The target is an ESAT-6-like protein from Lachnospiraceae.

Target sequence: MSDMNLKVTPAELEAKAADFKSVMTQTKSLTDDMMNDVTGLSSSWTGDASASYINKFRKLQTDMDTMGRMINEHVNNLAELAKEYTTTEKKNAAATESLAANIIS

Starting binder sequence: MSKLSKKEKLKKKIKEIKELEKDAEKVKELLDEIKEIIEEISKKKHSPKEYKILEKLKKHWYKAKELIEEIKNN

Folding the sequences together gives this model.
């Protein structure tokens, strides 16, 4: 229950959301690369080439697409909230906190 | 427009970060399932060209696993 602290600033939330999006986007791209790899293997298989392996990689690809859309929506919502808080906190305070948030990782 | 206070909006967004962490755990599980499939493919006989493709597949899997493991709870 208490793993999440409320001392996190909106700027820190935005930075974390952007990092999460970057990791998930790269992971999705690697999933597409894996699908290309396994498809290349199946084109060389004779007789017993297994469509079931292709289907499982396709399932991963589809699930990653679905999760990627959900994650992008959450990340975009967090970015908008962080901008609202930054505007309200005035520019001098926001600039100081933005520097602090950039060094927290 | 602003039916929620700024504090309530922030608490809601912290909860959404927790949901992102859950999504990352699901991807880790999917990658583990894919590792089992890669092992099954590796047991089969392959030509030299196919072994090169299999090496790429394993490399991509390891990169994906490393990336998703970088997501940590805060």
């Amino acid at each position: 229950m208490s793993d999440m602290n409320l001392k996190v600033t909106p700027a820190e939330l935005e930075a974390k959301a952007a990092d999460f999006k970057s990791v998930m986007t790269q992971t999705k791209s690697l999933t597409d690369d894996m699908m290309n790899d396994v498809t290349g293997l199946s084109s060389s298989w004779t007789g017993d080439a297994s469509a079931s392996y292709i289907n499982k990689f396709r399932k991963l690809q589809t699930d990653m697409d679905t999760m990627g859309r959900m994650i992008n929506e959450h990340v975009n919502n967090l970015a908008e909230l962080a901008k609202e808080y930054t505007t309200t906190e005035k520019k001098n305070a926001a600039a100081t906190e933005s520097l602090a948030a950039n060094i927290i990782s | 427009m602003s039916k929620l206070s700024k504090k309530e909006k922030l608490k809601k967004k912290i909860k959404e970060i927790k949901e992102l962490e859950k999504d990352a755990e699901k991807v880790k599980e999917l990658l583990d399932e894919i590792k089992e499939i890669i092992e099954e493919i590796s047991k089969k006989k392959h030509s030299p060209k196919e072994y090169k493709i299999l090496e790429k597949l394993k490399k991509h899997w390891y990169k994906a696993k490393e990336l998703i493991e970088e997501i940590k709870n805060n």

All structures and binding outcomes described here are computed predictions rather than measurements.

## Mutant A24L

A24L is predicted to bind more tightly than the starting design and becomes the baseline. In the binder's first helix, A24 only grazes target F20, whereas leucine rests against the ring, probably filling spare hydrophobic space. Binder I71 also gains contact with target D19.

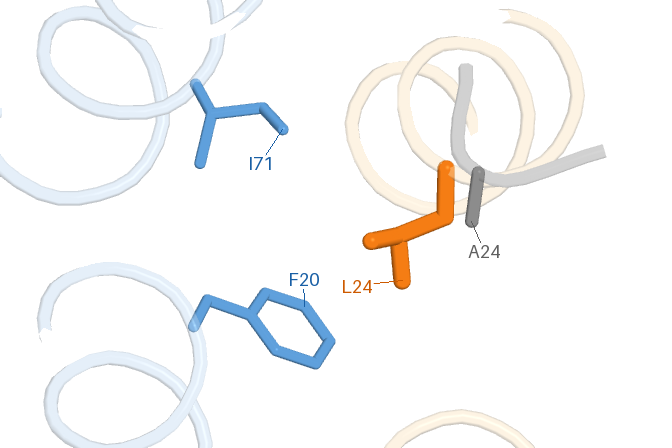
A24L near target F20 and I71, with the old side chain gray, the new one orange and target residues blue. Here and below, any dashes link polar atoms that lie close in one sampled model; the text follows the consensus of the predictions, so the two can differ.

## Mutant L20Y

L20Y is expected to be a much weaker binder than the baseline. In the first helix, L20 lies against target F20, I71, H74 and L78. Tyrosine keeps only I71 of these and adds M70, while binder K13 and E16 lose contacts. The larger, more polar side chain appears to fit poorly and disturb its neighbors.

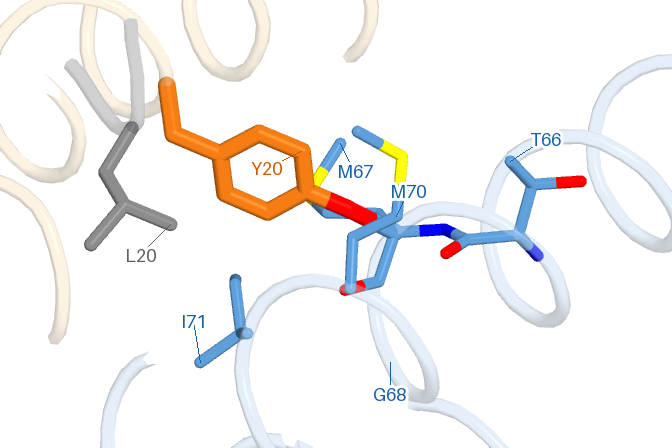
L20Y near target M67, M70 and I71, with the old binder overlaid on the new pose.

## Mutant L54Y/A64W

L54Y/A64W comes out far behind in the prediction. Both positions are in the second helix, where L54 brushes target L41 and A64 meets target L30. The mutant cannot be placed reliably on the target. Crowding by aromatic rings is plausible, but neither mutation is tested alone.

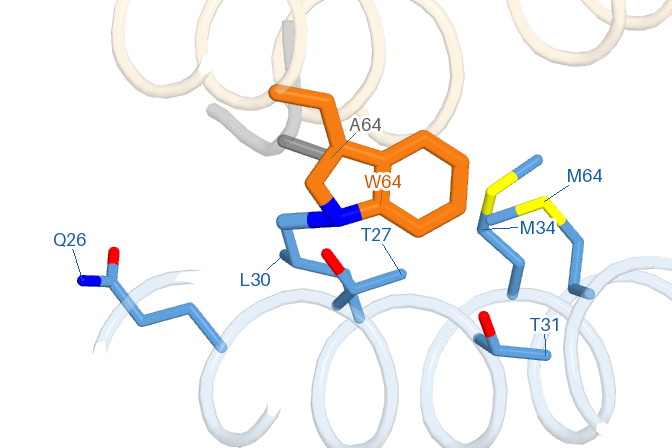
A64W with target T27, L30, T31 and M34.

## Mutant L24Y/I37W

L24Y/I37W is predicted to be severely damaging. In the baseline's first helix, L24 contacts target F20, and I37 contacts target K56 and F57. No dependable arrangement emerges for the mutant complex, so the contacts cannot show which enlargement is responsible.

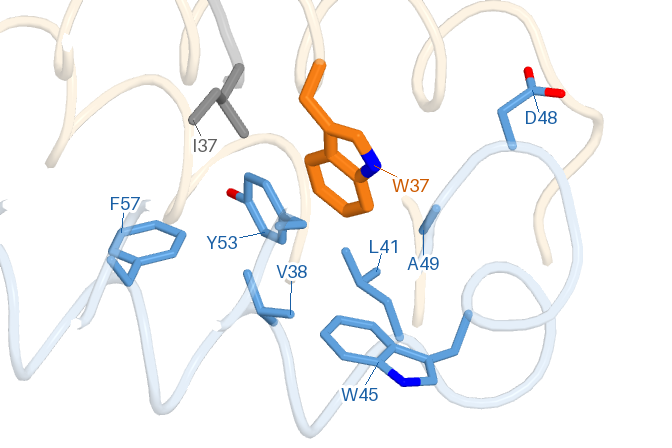
I37W with target L41, W45, Y53 and F57.

## Mutant K12I/L57I

K12I/L57I is predicted to weaken binding. Position 12, in the first helix, touches target L81 with either side chain. Position 57, in the second, stays against target M34, D37 and V38 but loses a backbone hydrogen bond to D37. Isoleucine branches close to the backbone and may suit this helix less well, although removing the lysine could also contribute.

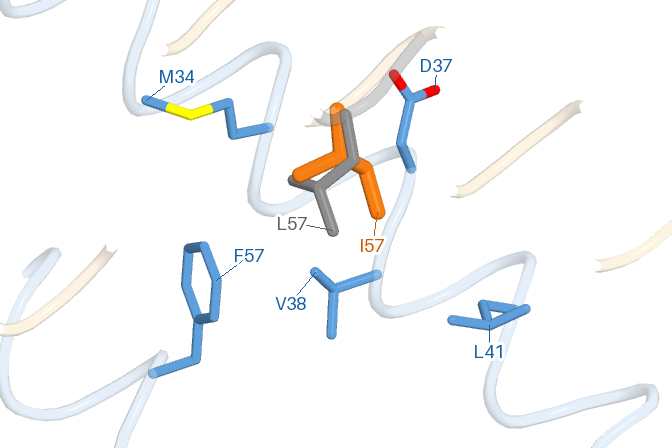
L57I with target M34, D37 and V38.

## Mutant L24F

L24F is predicted to be tolerated, with no clear change in binding, and the baseline keeps leucine. Phenylalanine extends the contact from target F20 to V23, M24 and I71. Meanwhile, a hydrogen bond to target H74 passes from binder E16 to D23, and binder I71 leaves target D19. These gains and losses may cancel.

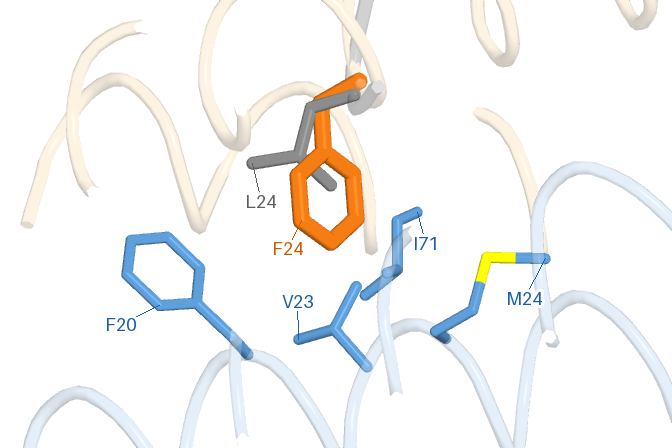
L24F with target F20, V23, M24 and I71.

## Mutant E16A/I37M

E16A/I37M is predicted to bind far more weakly. In the first helix, E16 forms hydrogen bonds to target H74 and N77, which alanine cannot replace, leaving only contact with L78. Methionine at position 37 retains target K56 and F57 and adds Y53. The lost polar contacts are a plausible cost, but this pair does not separate the two mutations.

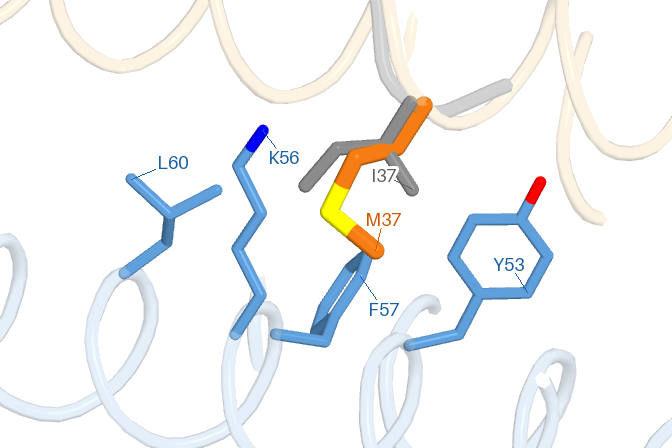
I37M with target Y53, K56, F57 and L60.

## Mutant E50L/L67M

The prediction puts E50L/L67M far behind the baseline. On the second helix, E50 lies against target L41 and hydrogen-bonds to S44, while binder L67 meets target Q26. Leucine cannot supply that side-chain hydrogen bond, but without a reliable model of the mutant complex, the cause remains open.

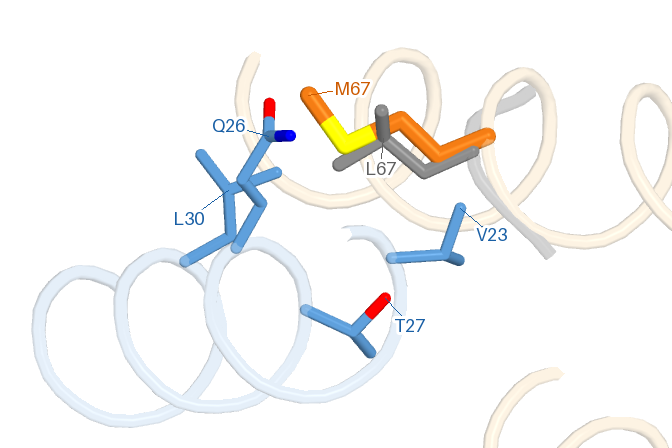
L67M with target V23, Q26, T27 and L30.

## Mutant E50W

E50W alone is predicted to weaken binding sharply. It replaces the glutamate that bonds to target S44 with a bulky ring system, and the binder's placement becomes uncertain. Together with the preceding mutant, this suggests that hydrophobic side chains are poor substitutes for this polar contact.

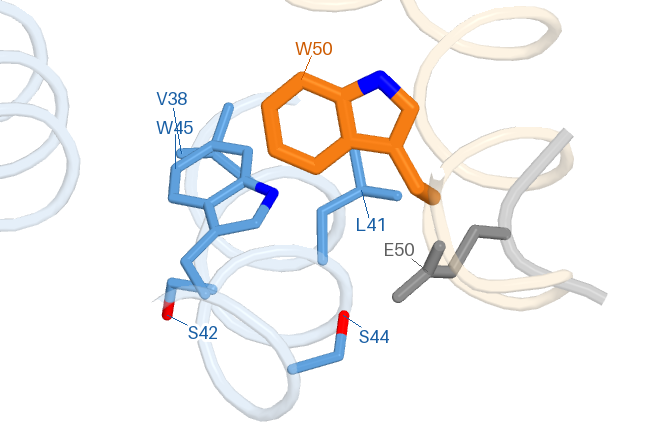
E50W overlaid on the earlier design's pose, with target L41, S44 and W45.

## Mutant S2P/I37M

S2P/I37M is expected to be a weaker binder. Position 2, in a loop at the binder's N terminus, makes no lasting target contact before or after. M37 again adds target Y53 to K56 and F57. Methionine is the likelier cause because it sits at the interface, though an indirect effect of proline is possible. The larger predicted loss with E16A/I37M suggests that E16A carries its own cost.

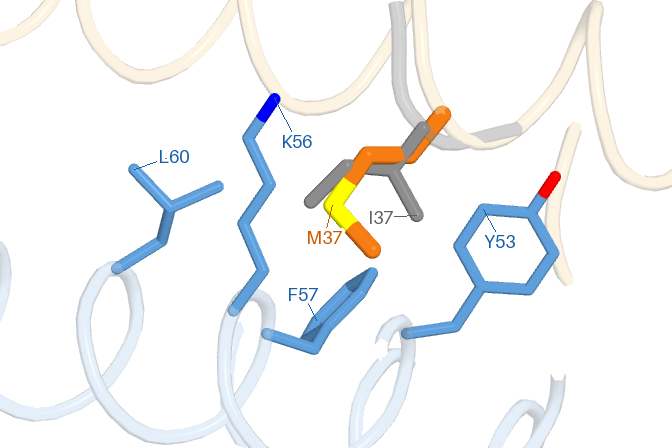
I37M beside target Y53, K56, F57 and L60.

## Mutant I34V

I34V comes out behind in the prediction. In the first helix, I34 reaches target M34, F57 and L60, but valine, one carbon smaller, loses M34. Binder L30 gains target L60, and binder E33 forms a salt bridge with target K56, yet these apparently do not offset the reduced hydrophobic packing.

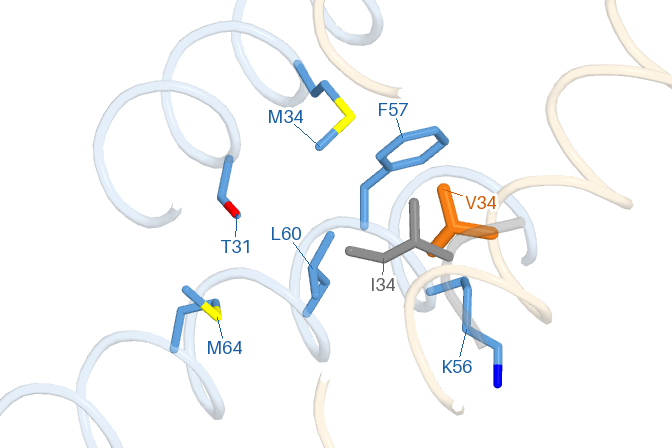
I34V with target M34, F57 and L60.

## Mutant I37E

I37E is predicted to be strongly damaging. The side chain leaves target K56 and F57 for K59 and L60, bringing its negative charge close to target D63. Farther along the helix, binder E16 and E19 lose interactions with target H74. Charge repulsion and the loss of a nonpolar partner for F57 probably both contribute.

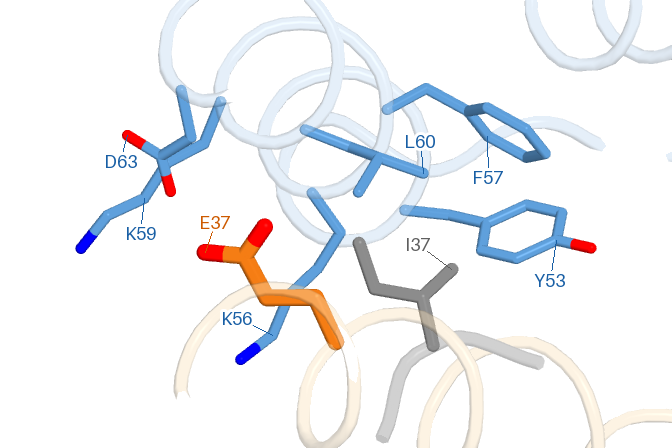
I37E with target K56, F57, K59, L60 and D63.

## Mutant L30F

Much weaker binding is predicted for L30F. This first-helix leucine contacts target D63 and M64, and phenylalanine adds L60 and M67. Binder E40 gains a hydrogen bond to target Y53, but binder L31 and K44 lose target M64 and Y53, respectively. The ring may disrupt the surrounding fit despite touching more of the target.

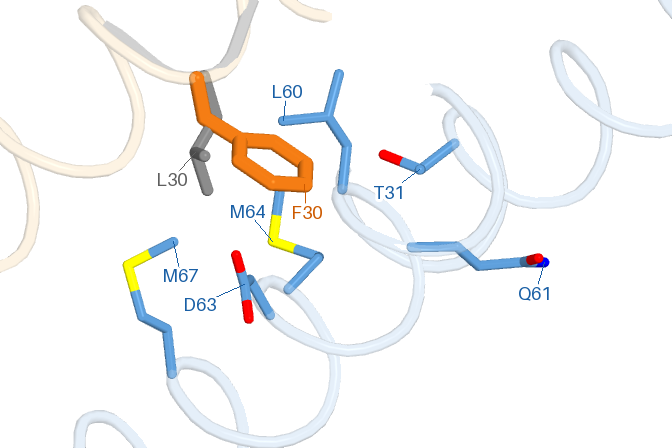
L30F with target L60, D63, M64 and M67.

## Mutant K44Y

K44Y is predicted to strengthen binding and joins A24L in the baseline. In the loop between the binder's helices, K44 touches only target Y53, whereas tyrosine also reaches W45 and A49. Its ring seems well matched to this aromatic patch. Binder H46 gains contact with target W45, binder E50 bonds to that residue's backbone, and binder I37 reaches target L60, although binder L57 loses its backbone hydrogen bond to target D37.

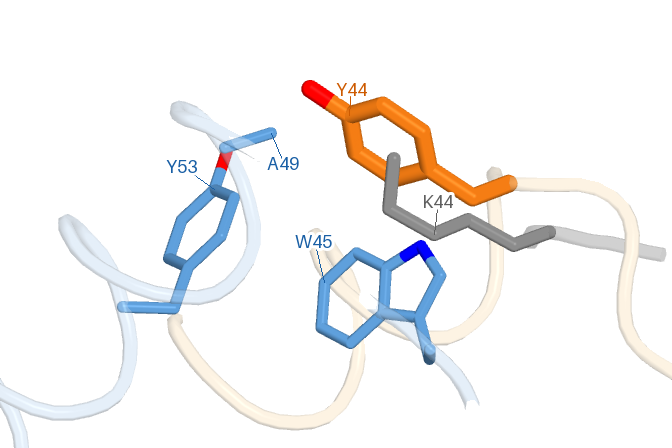
K44Y with target W45, A49 and Y53.

## Mutant L10M/K13M

L10M/K13M is predicted to be advantageous, and both mutations enter the baseline. Early in the first helix, L10 has no consistent partner, while M10 meets target T9, P10 and Y85. Binder K13 contacts target L13 and L81, whereas M13 spans P10, L78, L81, A82 and Y85. Binder K9 gains a hydrogen bond to target T88 as binder E16 loses one to target N77. Flexible, nonpolar methionines plausibly suit this largely hydrophobic surface, but their separate contributions are unknown.

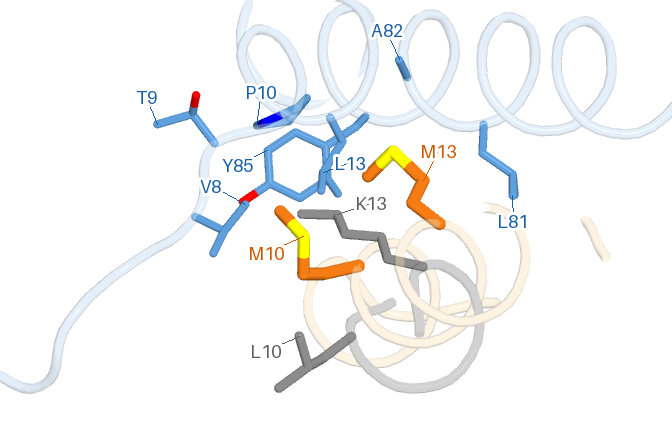
L10M/K13M with target T9, P10, L81, A82 and Y85.

## Mutant E16V

E16V leaves predicted binding about the same and is not retained. Glutamate contacts target N77 and L78, while valine contacts H74 and L78. In this baseline E16 no longer makes its earlier hydrogen bonds, which may explain why replacing it costs little.

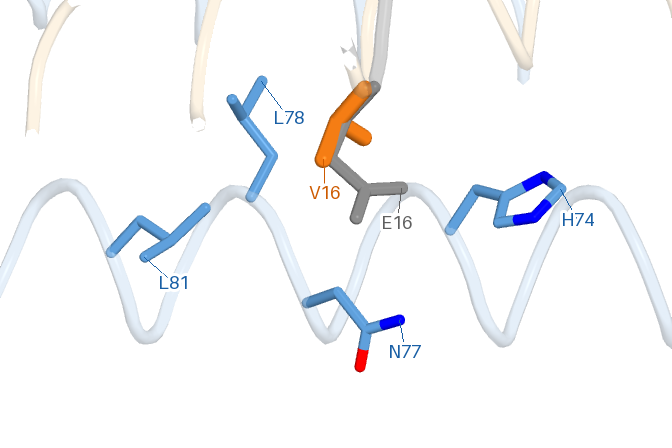
E16V with target H74, N77 and L78.

## Mutant I17L

I17L comes out roughly level in the prediction, so isoleucine stays. In the first helix, I17 touches target L13, K16, A17 and L78. Leucine keeps K16 and exchanges the others for F20, suggesting that either aliphatic shape can find adequate packing here.

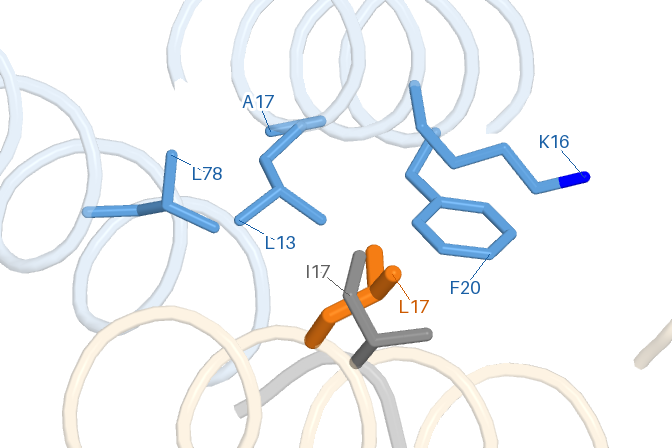
I17L with target L13, K16, A17, F20 and L78.

## Final design and target preferences

The best design is L10M/K13M/A24L/K44Y. It has a confidently modelled interface and is predicted to bind much more tightly than the starting design.

Final binder sequence: MSKLSKKEKMKKMIKEIKELEKDLEKVKELLDEIKEIIEEISKYKHSPKEYKILEKLKKHWYKAKELIEEIKNN

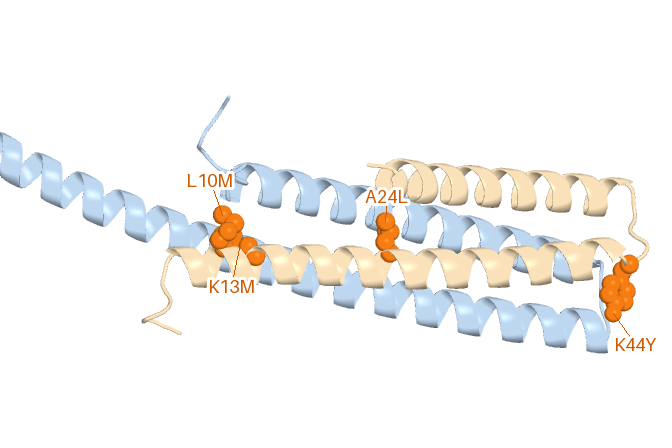
The final complex, with the target pale blue, the binder pale orange and the side chains of L10M/K13M/A24L/K44Y as orange spheres.

The predictions favor a long, mostly hydrophobic binder face built from two helices. On the first, the methionine pair at positions 10 and 13 covers the area around target P10 and Y85. Isoleucine or leucine serves at position 17, leucine at 20, and leucine or phenylalanine at 24, around target F20. Binder L30, I34 and I37 continue this aliphatic strip across target M64, L60 and F57. In the loop, tyrosine at 44 suits target W45 and Y53. On the second helix, the favored design retains E50 for hydrogen bonds to target S44 and W45, and L57 against target M34 and V38.

The predictions argue against aromatic bulk at binder positions 20, 30 and 50, a smaller side chain at 34, and negative charge at 37. Methionine at 37 and the other unfavorable paired mutations also warrant caution, although none is isolated. Added nonpolar surface appears most useful where the existing side chain leaves a hydrophobic patch of the target only lightly covered.